# Editing a minibinder against a Bacteroidota GP-PDE domain-containing protein

A lone loop tryptophan distinguished a site rich in glutamates and phenylalanines on the target, a GP-PDE domain-containing protein from Bacteroidota. All structures and binding effects described here were predicted computationally, not measured in a laboratory.

Target sequence: MKLSWNHIIMVVYIILSGCTQKGDRKNSIDIQGHRGCRGIMPENSVPAMIKALEIGVTTLEMDVIISKDKKVVVSHEPFLSHEICLTPEGKIISEKEEHLLNLYTMNYDEIRLCDCGTKPHDRFPEQQKIPVYKPLLGEVIDSSENYLRSHSLNPIWYNIEIKSSAETDSIFHPPVVEYAELVLSVIKEKNISGRVIIQSFDLRPLQYIHRKYPDFQLALLIETPVPAEKSISLLGFIPNIYSPDYTFVNKELINYAKKNNMKVIPWTVNEKDEILKLLRLGVNGIITDYPERVLEIILSQSLQTVALKNLPNLRISPS

Starting 63-residue binder: MDRYREYRDRDGRFVFRDRREAKRVIRALRKEYRRNPGNPELRQLLLEAVYDYYNQFLRRRRH

In silico complex, binder last:
């Protein structure tokens, strides 16, 4: 039996509502579409964000960089990646050339000319190949909010990565305070501050925002297998979210996070068995390139629960 | 002076053993560049070291 995405979304909403008596305490799973849904659409693009909303993510996850003319551009790399982009002239980028194509030295008019969606991506063979450009953060927000409104969908969250480090300061991005302020200015102008998470591997923007704008939700990204207590000590406060590499998640971390009112949302979890394992460990969310896989697993587990409880008014229609 | 040559392969790319070594080299290059701003060789070395650091340690971290 095949289910349309609209049917999957509708059934998930019904099942979560019908089963929430036992899960209401704390168990809304945050399904975060990584760069939108990089597994099936070109990453960090408006089509990827819209596709992720169509699938039914609860959060759009993305990366931002700053152009020469101080625009906030959605992009994982601070340069035109030879793996995903063509030059403004439509030419293949070599590995040697890519380090010269630093977005922090380019005006957005130039950046916008680059096709970052038609090159095959060997790590994501299911990804659709379509022409896309690197959007402005404001454009992603406007397009996403318009999609939600026009389809009568509930508001969602935006998880936005600031990608600074001390080693890259002034080379790939402005100093941290300016970087953070440029990003937050777009968020405030779009009136979505109450639905934004700022994430970073760099402690400095998180420390700055915590001090100056304490109402923003903050996520600490972790790529090394250090105890959470050490990372939080270095940060200097308990973040709202702890986002480790998924291979570092264990029951000890989950218990520590609960004790401190801290959510655990690991990245990047793409395989169904890993998704299921992490959900069973008690993570609060999942950052994934394949959000449809997370929804499928949640639906499968909910159908097993519904069948055991005999909830007669819930049906899955063949499509 | 060739004190950075030990960190580079034969194509001139920086190849760092770990992040600590990379940070130390980049800090040294930044310090030299601050003392001699506008030196094109130092600017080029700094840019290359930062790019190679990114490519080695930052680019794939969300893989």
């Amino acid at each position: 039996m095949k289910l349309s995405w609209n049917h999957i979304i509708m059934v998930v909403y019904i099942i979560l509502s019908g089963c929430t008596q036992k899960g209401d305490r704390k168990n809304s799973i945050d399904i975060q579409g990584h760069r939108g849904c990089r597994g099936i659409m070109p990453e960090n693009s408006v089509p990827a964000m819209i596709k992720a909303l169509e699938i039914g993510v609860t959060t759009l996850e993305m990366d931002v960089i700053i152009s020469k003319d101080k625009k906030v551009v959605v992009s994982h790399e601070p340069f035109l990646s030879h793996e995903i982009c063509l030059t403004p002239e439509g030419k293949i980028i070599s590995e040697k050339e890519e380090h010269l194509l630093n977005l922090y030295t380019m005006n957005y008019d130039e950046i916008r000319l680059c096709d970052c969606g038609t090159k095959p991506h060997d790590r994501f063979p299911e990804q659709q190949k379509i022409p896309v450009y690197k959007p402005l953060l404001g454009e992603v927000i406007d397009s996403s909010e318009n999609y939600l409104r026009s389809h009568s969908l509930n508001p969602i969250w935006y998880n936005i990565e600031i990608k600074s480090s001390a080693e890259t300061d002034s080379i790939f991005h402005p100093p941290v305070v300016e970087y953070a302020e440029l990003v937050l200015s777009v968020i405030k102008e779009k009136n979505i501050s109450g639905r934004v998470i700022i994430q970073s591997f760099d402690l400095r923007p998180l420390q700055y925002i915590h001090r100056k704008y304490p109402d923003f939700q903050l996520a600490l990204l972790i790529e090394t297998p250090v105890p959470a207590e050490k990372s939080i000590s270095l940060l200097g406060f308990i973040p709202n979210i702890y986002s480790p590499d998924y291979t570092f998640v264990n029951k000890e971390l989950i218990n520590y996070a609960k004790k401190n009112n801290m959510k655990v949302i690991p990245w990047t979890v793409n395989e169904k068995d890993e998704i299921l394992k992490l959900l069973r460990l008690g993570v609060n969310g999942i950052i994934t390139d394949y959000p449809e896989r997370v929804l499928e697993i949640i639906l499968s587990q909910s159908l097993q629960t519904v069948a055991l409880k005999n909830l007669p008014n819930l049906r899955i229609s063949p499509s | 002076m060739d004190r950075y040559r030990e960190y580079r392969d034969r194509d001139g790319r920086f190849v760092f053993r770990d992040r600590r070594e990379a940070k130390r080299v980049i800090r040294a290059l930044r310090k030299e560049y601050r003392r001699n701003p506008g030196n094109p060789e130092l600017r080029q070395l700094l840019l290359e070291a930062v790019y190679d650091y990114y490519n080695q340690f930052l680019r794939r971290r969300r893989h």

The binder met the target through its second and third helices and its C-terminal tail.

## Round 1: L to Q at position 46, Y to F at 51, L to E at 58, R to K at 59

The variant ranked lower than the starting design. In the tail, K59 kept the salt bridge to target E98 but lost arginine's contacts with target F79 and S81. On helix 3, F51 lost a hydrogen bond to target E98, while positions 46 and 58 remained peripheral.

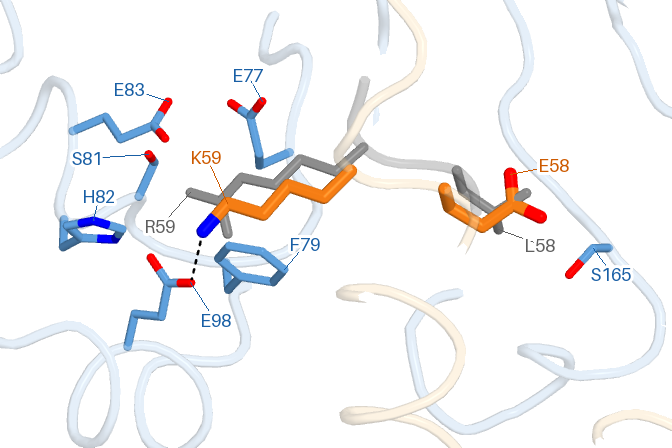
R to K at position 59 and L to E at 58 (old side chains gray, new orange), with target F79, S81 and E98 (blue). Dashes in these pictures mark polar contacts in a single prediction; the description keeps to bonds found in a majority of the models.

## Round 2: R to S at position 30, Y to H at 51, R to A at 61, R to K at 62

These edits underperformed badly in silico, leaving no reliable pose. On helix 2, R30 had hydrogen-bonded to the target backbone, while tail residues R61 and R62 had paired with target glutamates. Disturbing several anchors together may have been responsible.

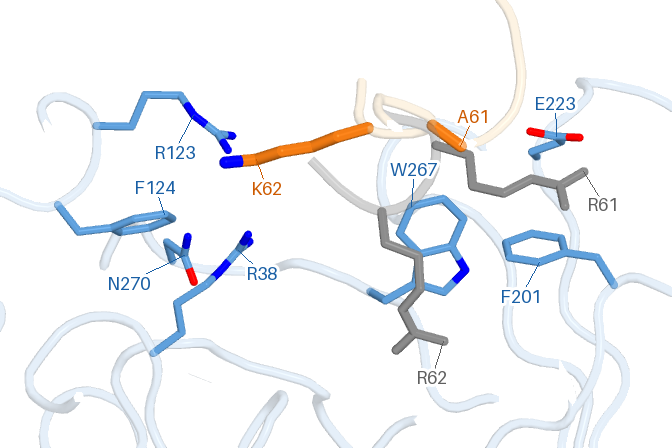
R to K at position 62 and R to A at 61, overlaid on the earlier pose near target F201, E223 and W267.

## Round 3: Y to W at position 54, R to N at 60

This pair came out ahead in the prediction and became the working design. On helix 3, W54 gave up a hydrogen bond to the target H76 backbone but lay against target E77 as well as P78, F79 and F172. N60 shed both a salt bridge to target E83 and a like-charge approach to target R123. The broader ring or reduced repulsion could explain the gain.

The tail also rearranged, with H63 replacing R62 beside target E161 and Q199.

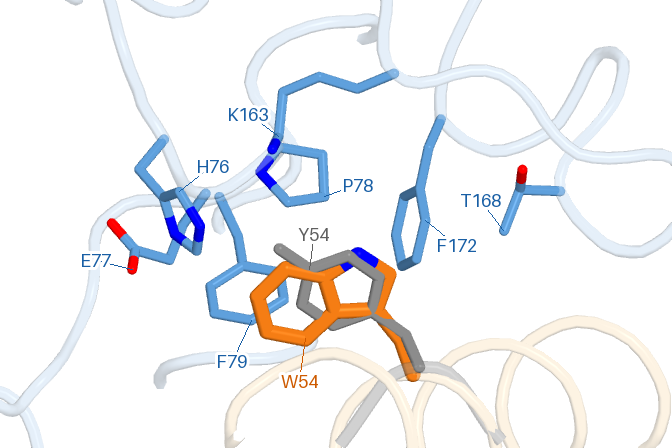
Y to W at position 54, with target E77, P78, F79 and F172.

## Round 4: R to Q at position 19, L to T at 47, Y to F at 51, Y to E at 53

The modelled interaction became much weaker. Helix 2 lost its salt bridge from R19 to target E223, and on helix 3, T47 only grazed target I171. E53 put negative charge beside target E167, where tyrosine had rested, probably adding repulsion.

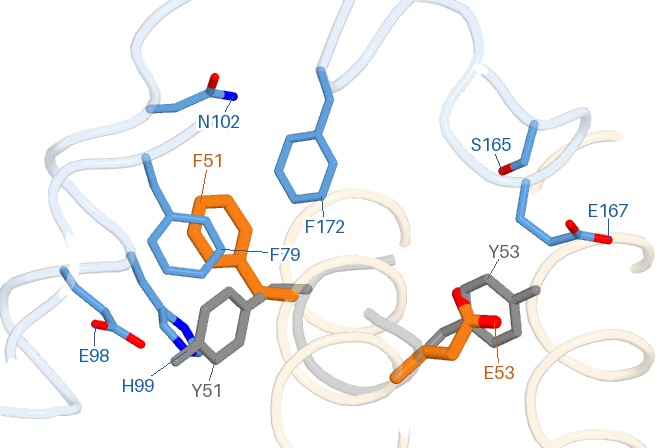
Y to F at position 51 and Y to E at 53, with target F79, E167 and F172.

## Round 5: W to E at position 54, R to K at 61

The variant ranked far lower. E54 lost tryptophan's packing in a largely nonpolar patch, an unlikely home for a carboxylate. K61 stayed positive but reproduced neither arginine's salt bridge to target E223 nor its packing against target F201.

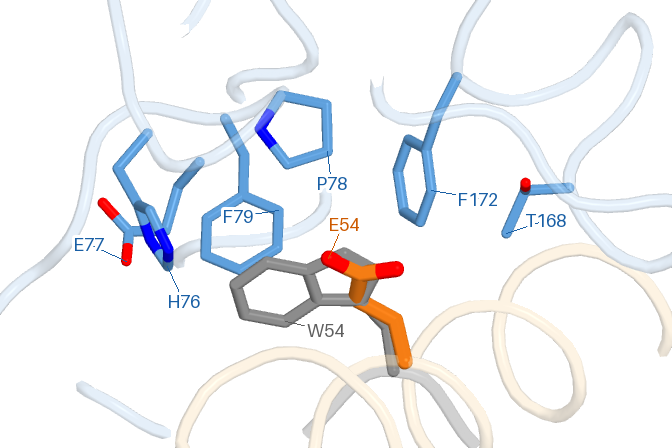
W to E at position 54, with target P78, F79 and F172.

## Round 6: R to W at position 19, I to Y at 26

These helix 2 edits were predicted to diminish binding sharply. Y26 gained hydrogen bonds to the backbone of target A166 and E167, but binder R30 lost its own to the latter, and W19 forfeited the salt bridge to target E223. The new bonds apparently could not compensate.

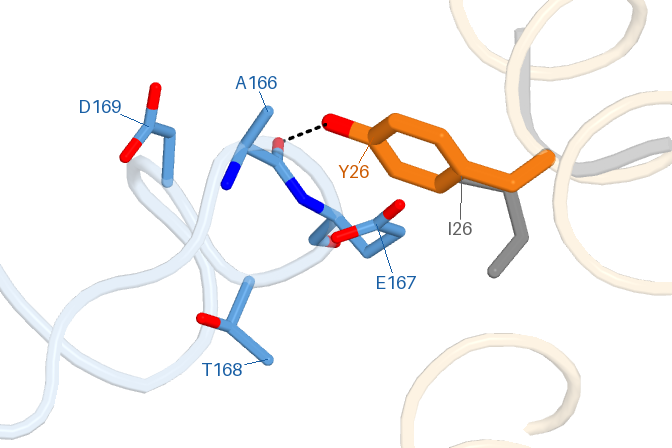
I to Y at position 26, with target A166 and E167.

## Round 7: R to F at position 30, Y to L at 51, R to L at 61, H to N at 63

The design fell far behind in the prediction and could not be placed with confidence. Nonpolar side chains could not supply the polar bonds of binder R30 and R61. Asparagine also lacked the ring that H63 had set against target F201, L221 and W267.

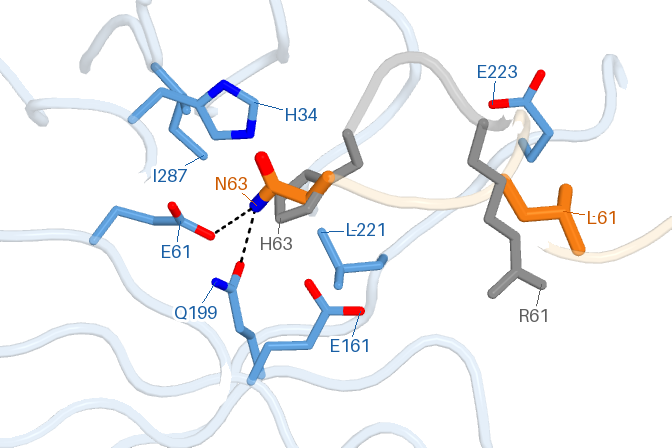
H to N at position 63 and R to L at 61, with target E161, Q199 and E223.

## Round 8: I to D at position 26, Y to N at 51, R to Q at 59, R to T at 62

This set ranked far lower, with its placement uncertain. Plausible causes included an acid facing target E167, the missing ring at position 51, and the loss of charges that had paired with target E83, E98 and D245.

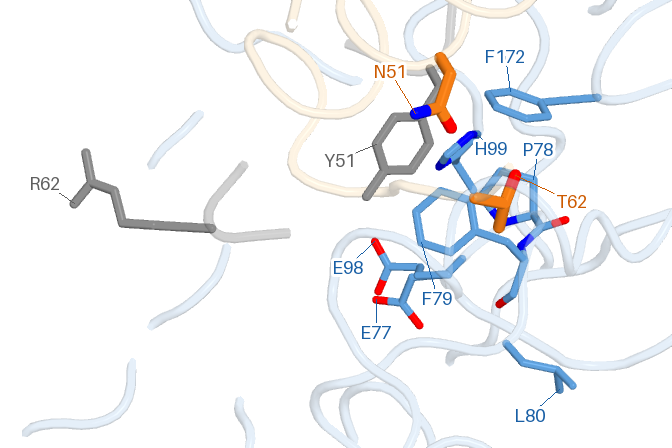
Y to N at position 51 and R to T at 62, overlaid on the earlier pose near target F79, E98 and F172.

## Round 9: R to A at position 30, L to I at 47, R to M at 59, H to L at 63

The variant underperformed severely in silico and yielded no dependable complex. Binder R30, R59 and H63 had all made polar side-chain bonds that their replacements could not form, although no single edit could be blamed.

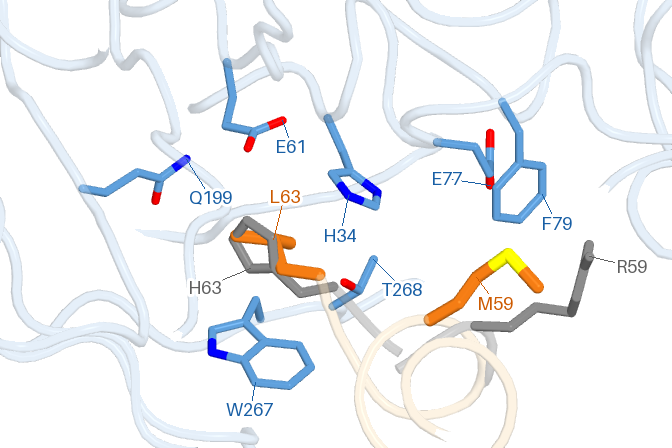
H to L at position 63 and R to M at 59, with target F79, Q199 and W267.

## Round 10: Y to F at position 51, R to G at 62

The ranking was essentially unchanged, and the edits were not kept. F51 preserved the ring packing without the hydrogen bond to target E98. G62 retained the backbone bond to target T268 but lost contact with target D245 and W267, and binder H63 lost some hydrogen bonds. Both the hydroxyl and the R62 side chain appeared dispensable here.

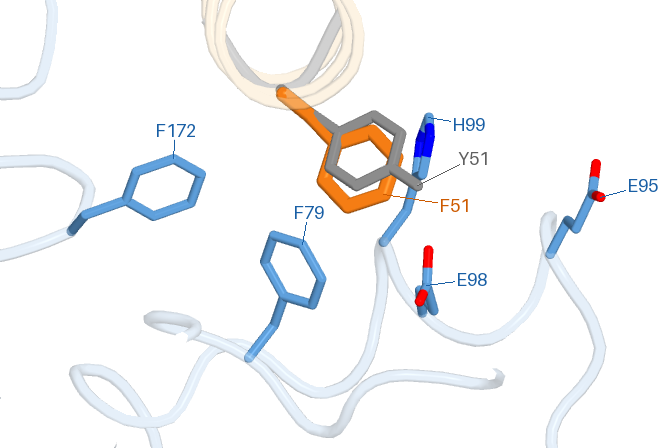
Y to F at position 51, with target F79, E98, H99 and F172.

## Round 11: R to Q at position 3, L to Y at 47, E to N at 48, Y to F at 51

These edits were predicted to boost binding, and all entered the working design. Where leucine had rested on target I171, Y47 also reached target H99, N102 and F172 and hydrogen-bonded to the H99 backbone. N48 added a hydrogen bond to the same histidine, and binder R59 gained one to target H82.

F51 kept its packing, and Q3 on helix 1 made no lasting contact. Positions 47 and 48 were therefore the likeliest contributors, though neither was tested alone.

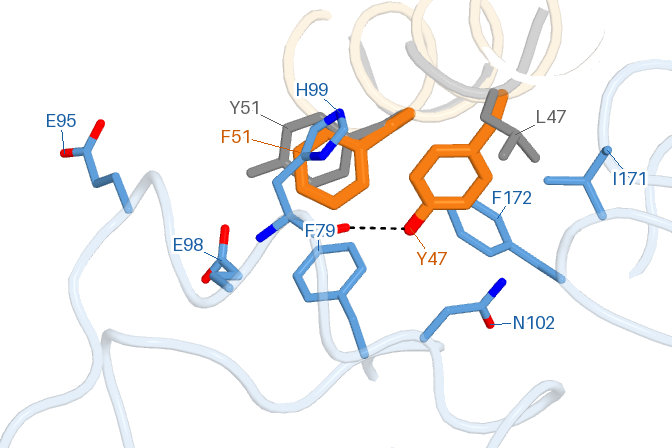
Y to F at position 51 and L to Y at 47, with target H99, N102, I171 and F172.

## Round 12: I to V at position 26, R to Q at 43, F to M at 51, R to L at 61

The variant ranked far below the new working design. L61 lost the salt bridge to target E223 and contact with target F201, M51 no longer reached target E98, and neighbouring contacts with target H99 thinned. V26 packed as before, and position 43 on helix 3 stayed off the interface.

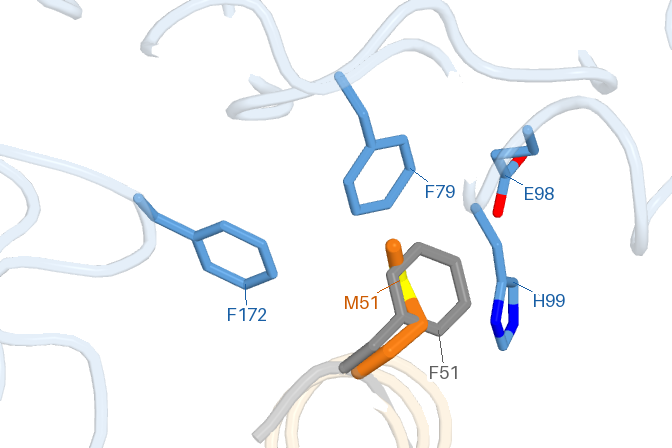
F to M at position 51, with target F79, E98, H99 and F172.

## Round 13: Y to Q at position 47, H to T at 63

The modelled interaction weakened. Q47 merely brushed target I171, and T63 lost the hydrogen bonds to target E161 and Q199. Each edit removed a ring that had combined packing with hydrogen bonding, a likely source of the decline.

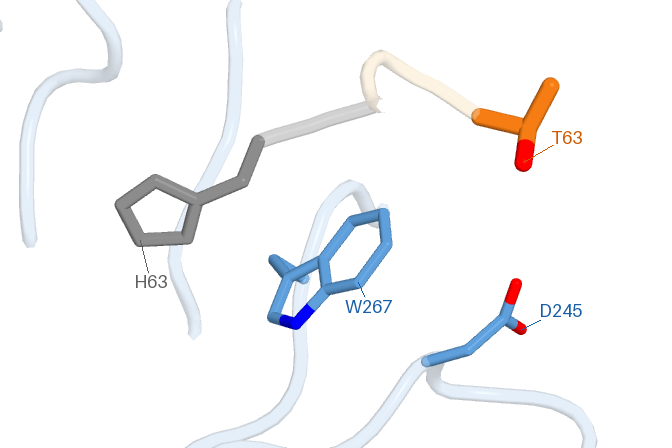
H to T at position 63, with the old binder overlaid on the new pose near target D245 and W267.

## Round 14: Y to F at position 47, H to W at 63

This pair came out far behind in the prediction. F47 lost the hydrogen bond to the target H99 backbone. W63 lay against target W267 and T268 but no longer engaged target E161 or Q199, suggesting that it was too bulky for histidine's pocket.

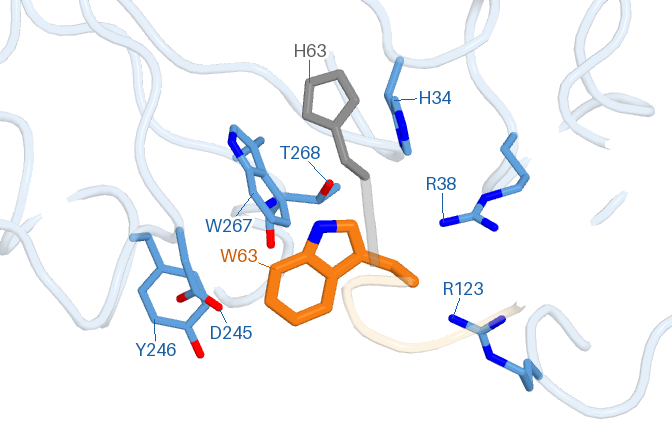
H to W at position 63, with the old binder overlaid on the new pose near target R38, W267 and T268.

## Round 15: V to N at position 50, R to Q at 59

Predicted binding dropped steeply, and no trustworthy pose emerged. On helix 3, V50 had nestled among target E167, T168, I171 and F172, where burying an amide was probably costly. Neutral Q59 could not form salt bridges to target E83 and E98.

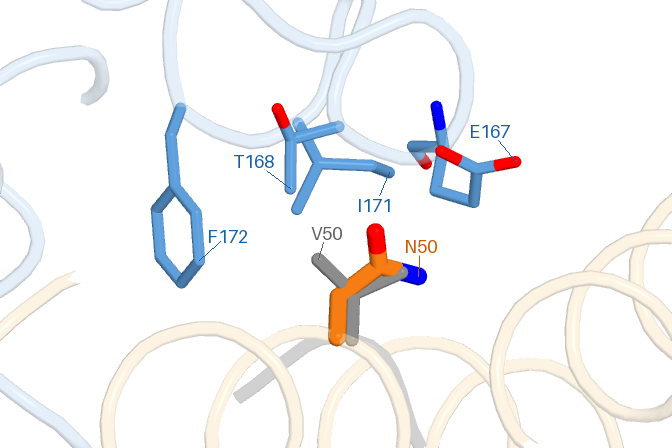
V to N at position 50, with target E167, T168, I171 and F172.

## Round 16: I to H at position 26, Q to N at 44, R to L at 61, H to L at 63

The design ranked far lower, with its pose unresolved. Binder I26 had leaned on target E167, while Q44 on helix 3 was marginal. The tail leucines plausibly mattered most, since neither side chain could bond to target E223 or E161.

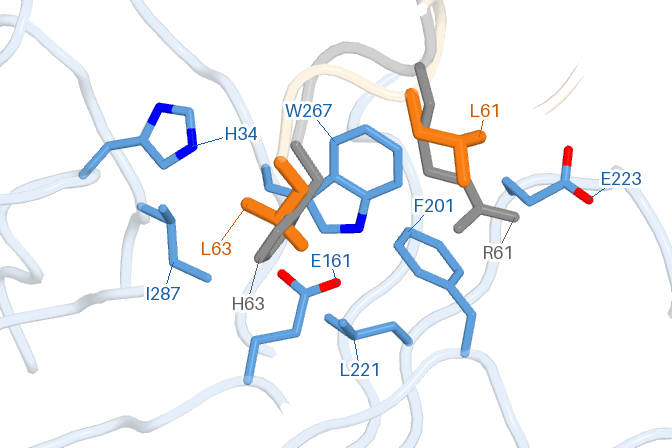
H to L at position 63 and R to L at 61, with target E161, F201 and E223.

## The final design

The round 11 design was best overall and outperformed the start in silico. It carried W54 and N60 from round 3, together with Q3, Y47, N48 and F51.

Final sequence: MDQYREYRDRDGRFVFRDRREAKRVIRALRKEYRRNPGNPELRQLLYNAVFDYWNQFLRNRRH

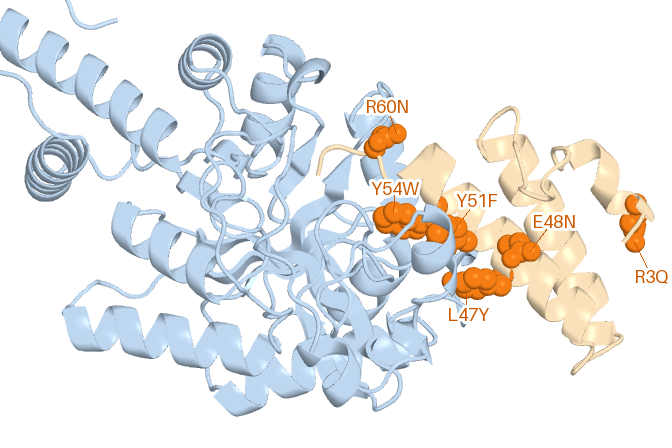
The final complex, with the target pale blue, the binder pale orange and side chains changed from the start as orange spheres.

## What the target wanted from a binder

Because edits always came in groups, preferences at single positions remained inferences. On helix 3, the predictions favored aromatic and nonpolar side chains against target F79, H99, I171 and F172: tyrosine at 47, valine at 50, phenylalanine or tyrosine at 51, and tryptophan at 54, with a hydrogen-bonding asparagine at 48.

Around that core, they favored arginines at binder positions 19, 59 and 61 for target glutamates, arginine at 30 for the target backbone, isoleucine at 26, and a compact, polar histidine at 63. Position 62 tolerated glycine once the tail had rearranged.

The predictions disfavored designs with acids at binder positions 26, 53 or 54, a nonaromatic residue at 51, or replacements for R59, R61 or H63, even when lysine preserved an arginine's charge.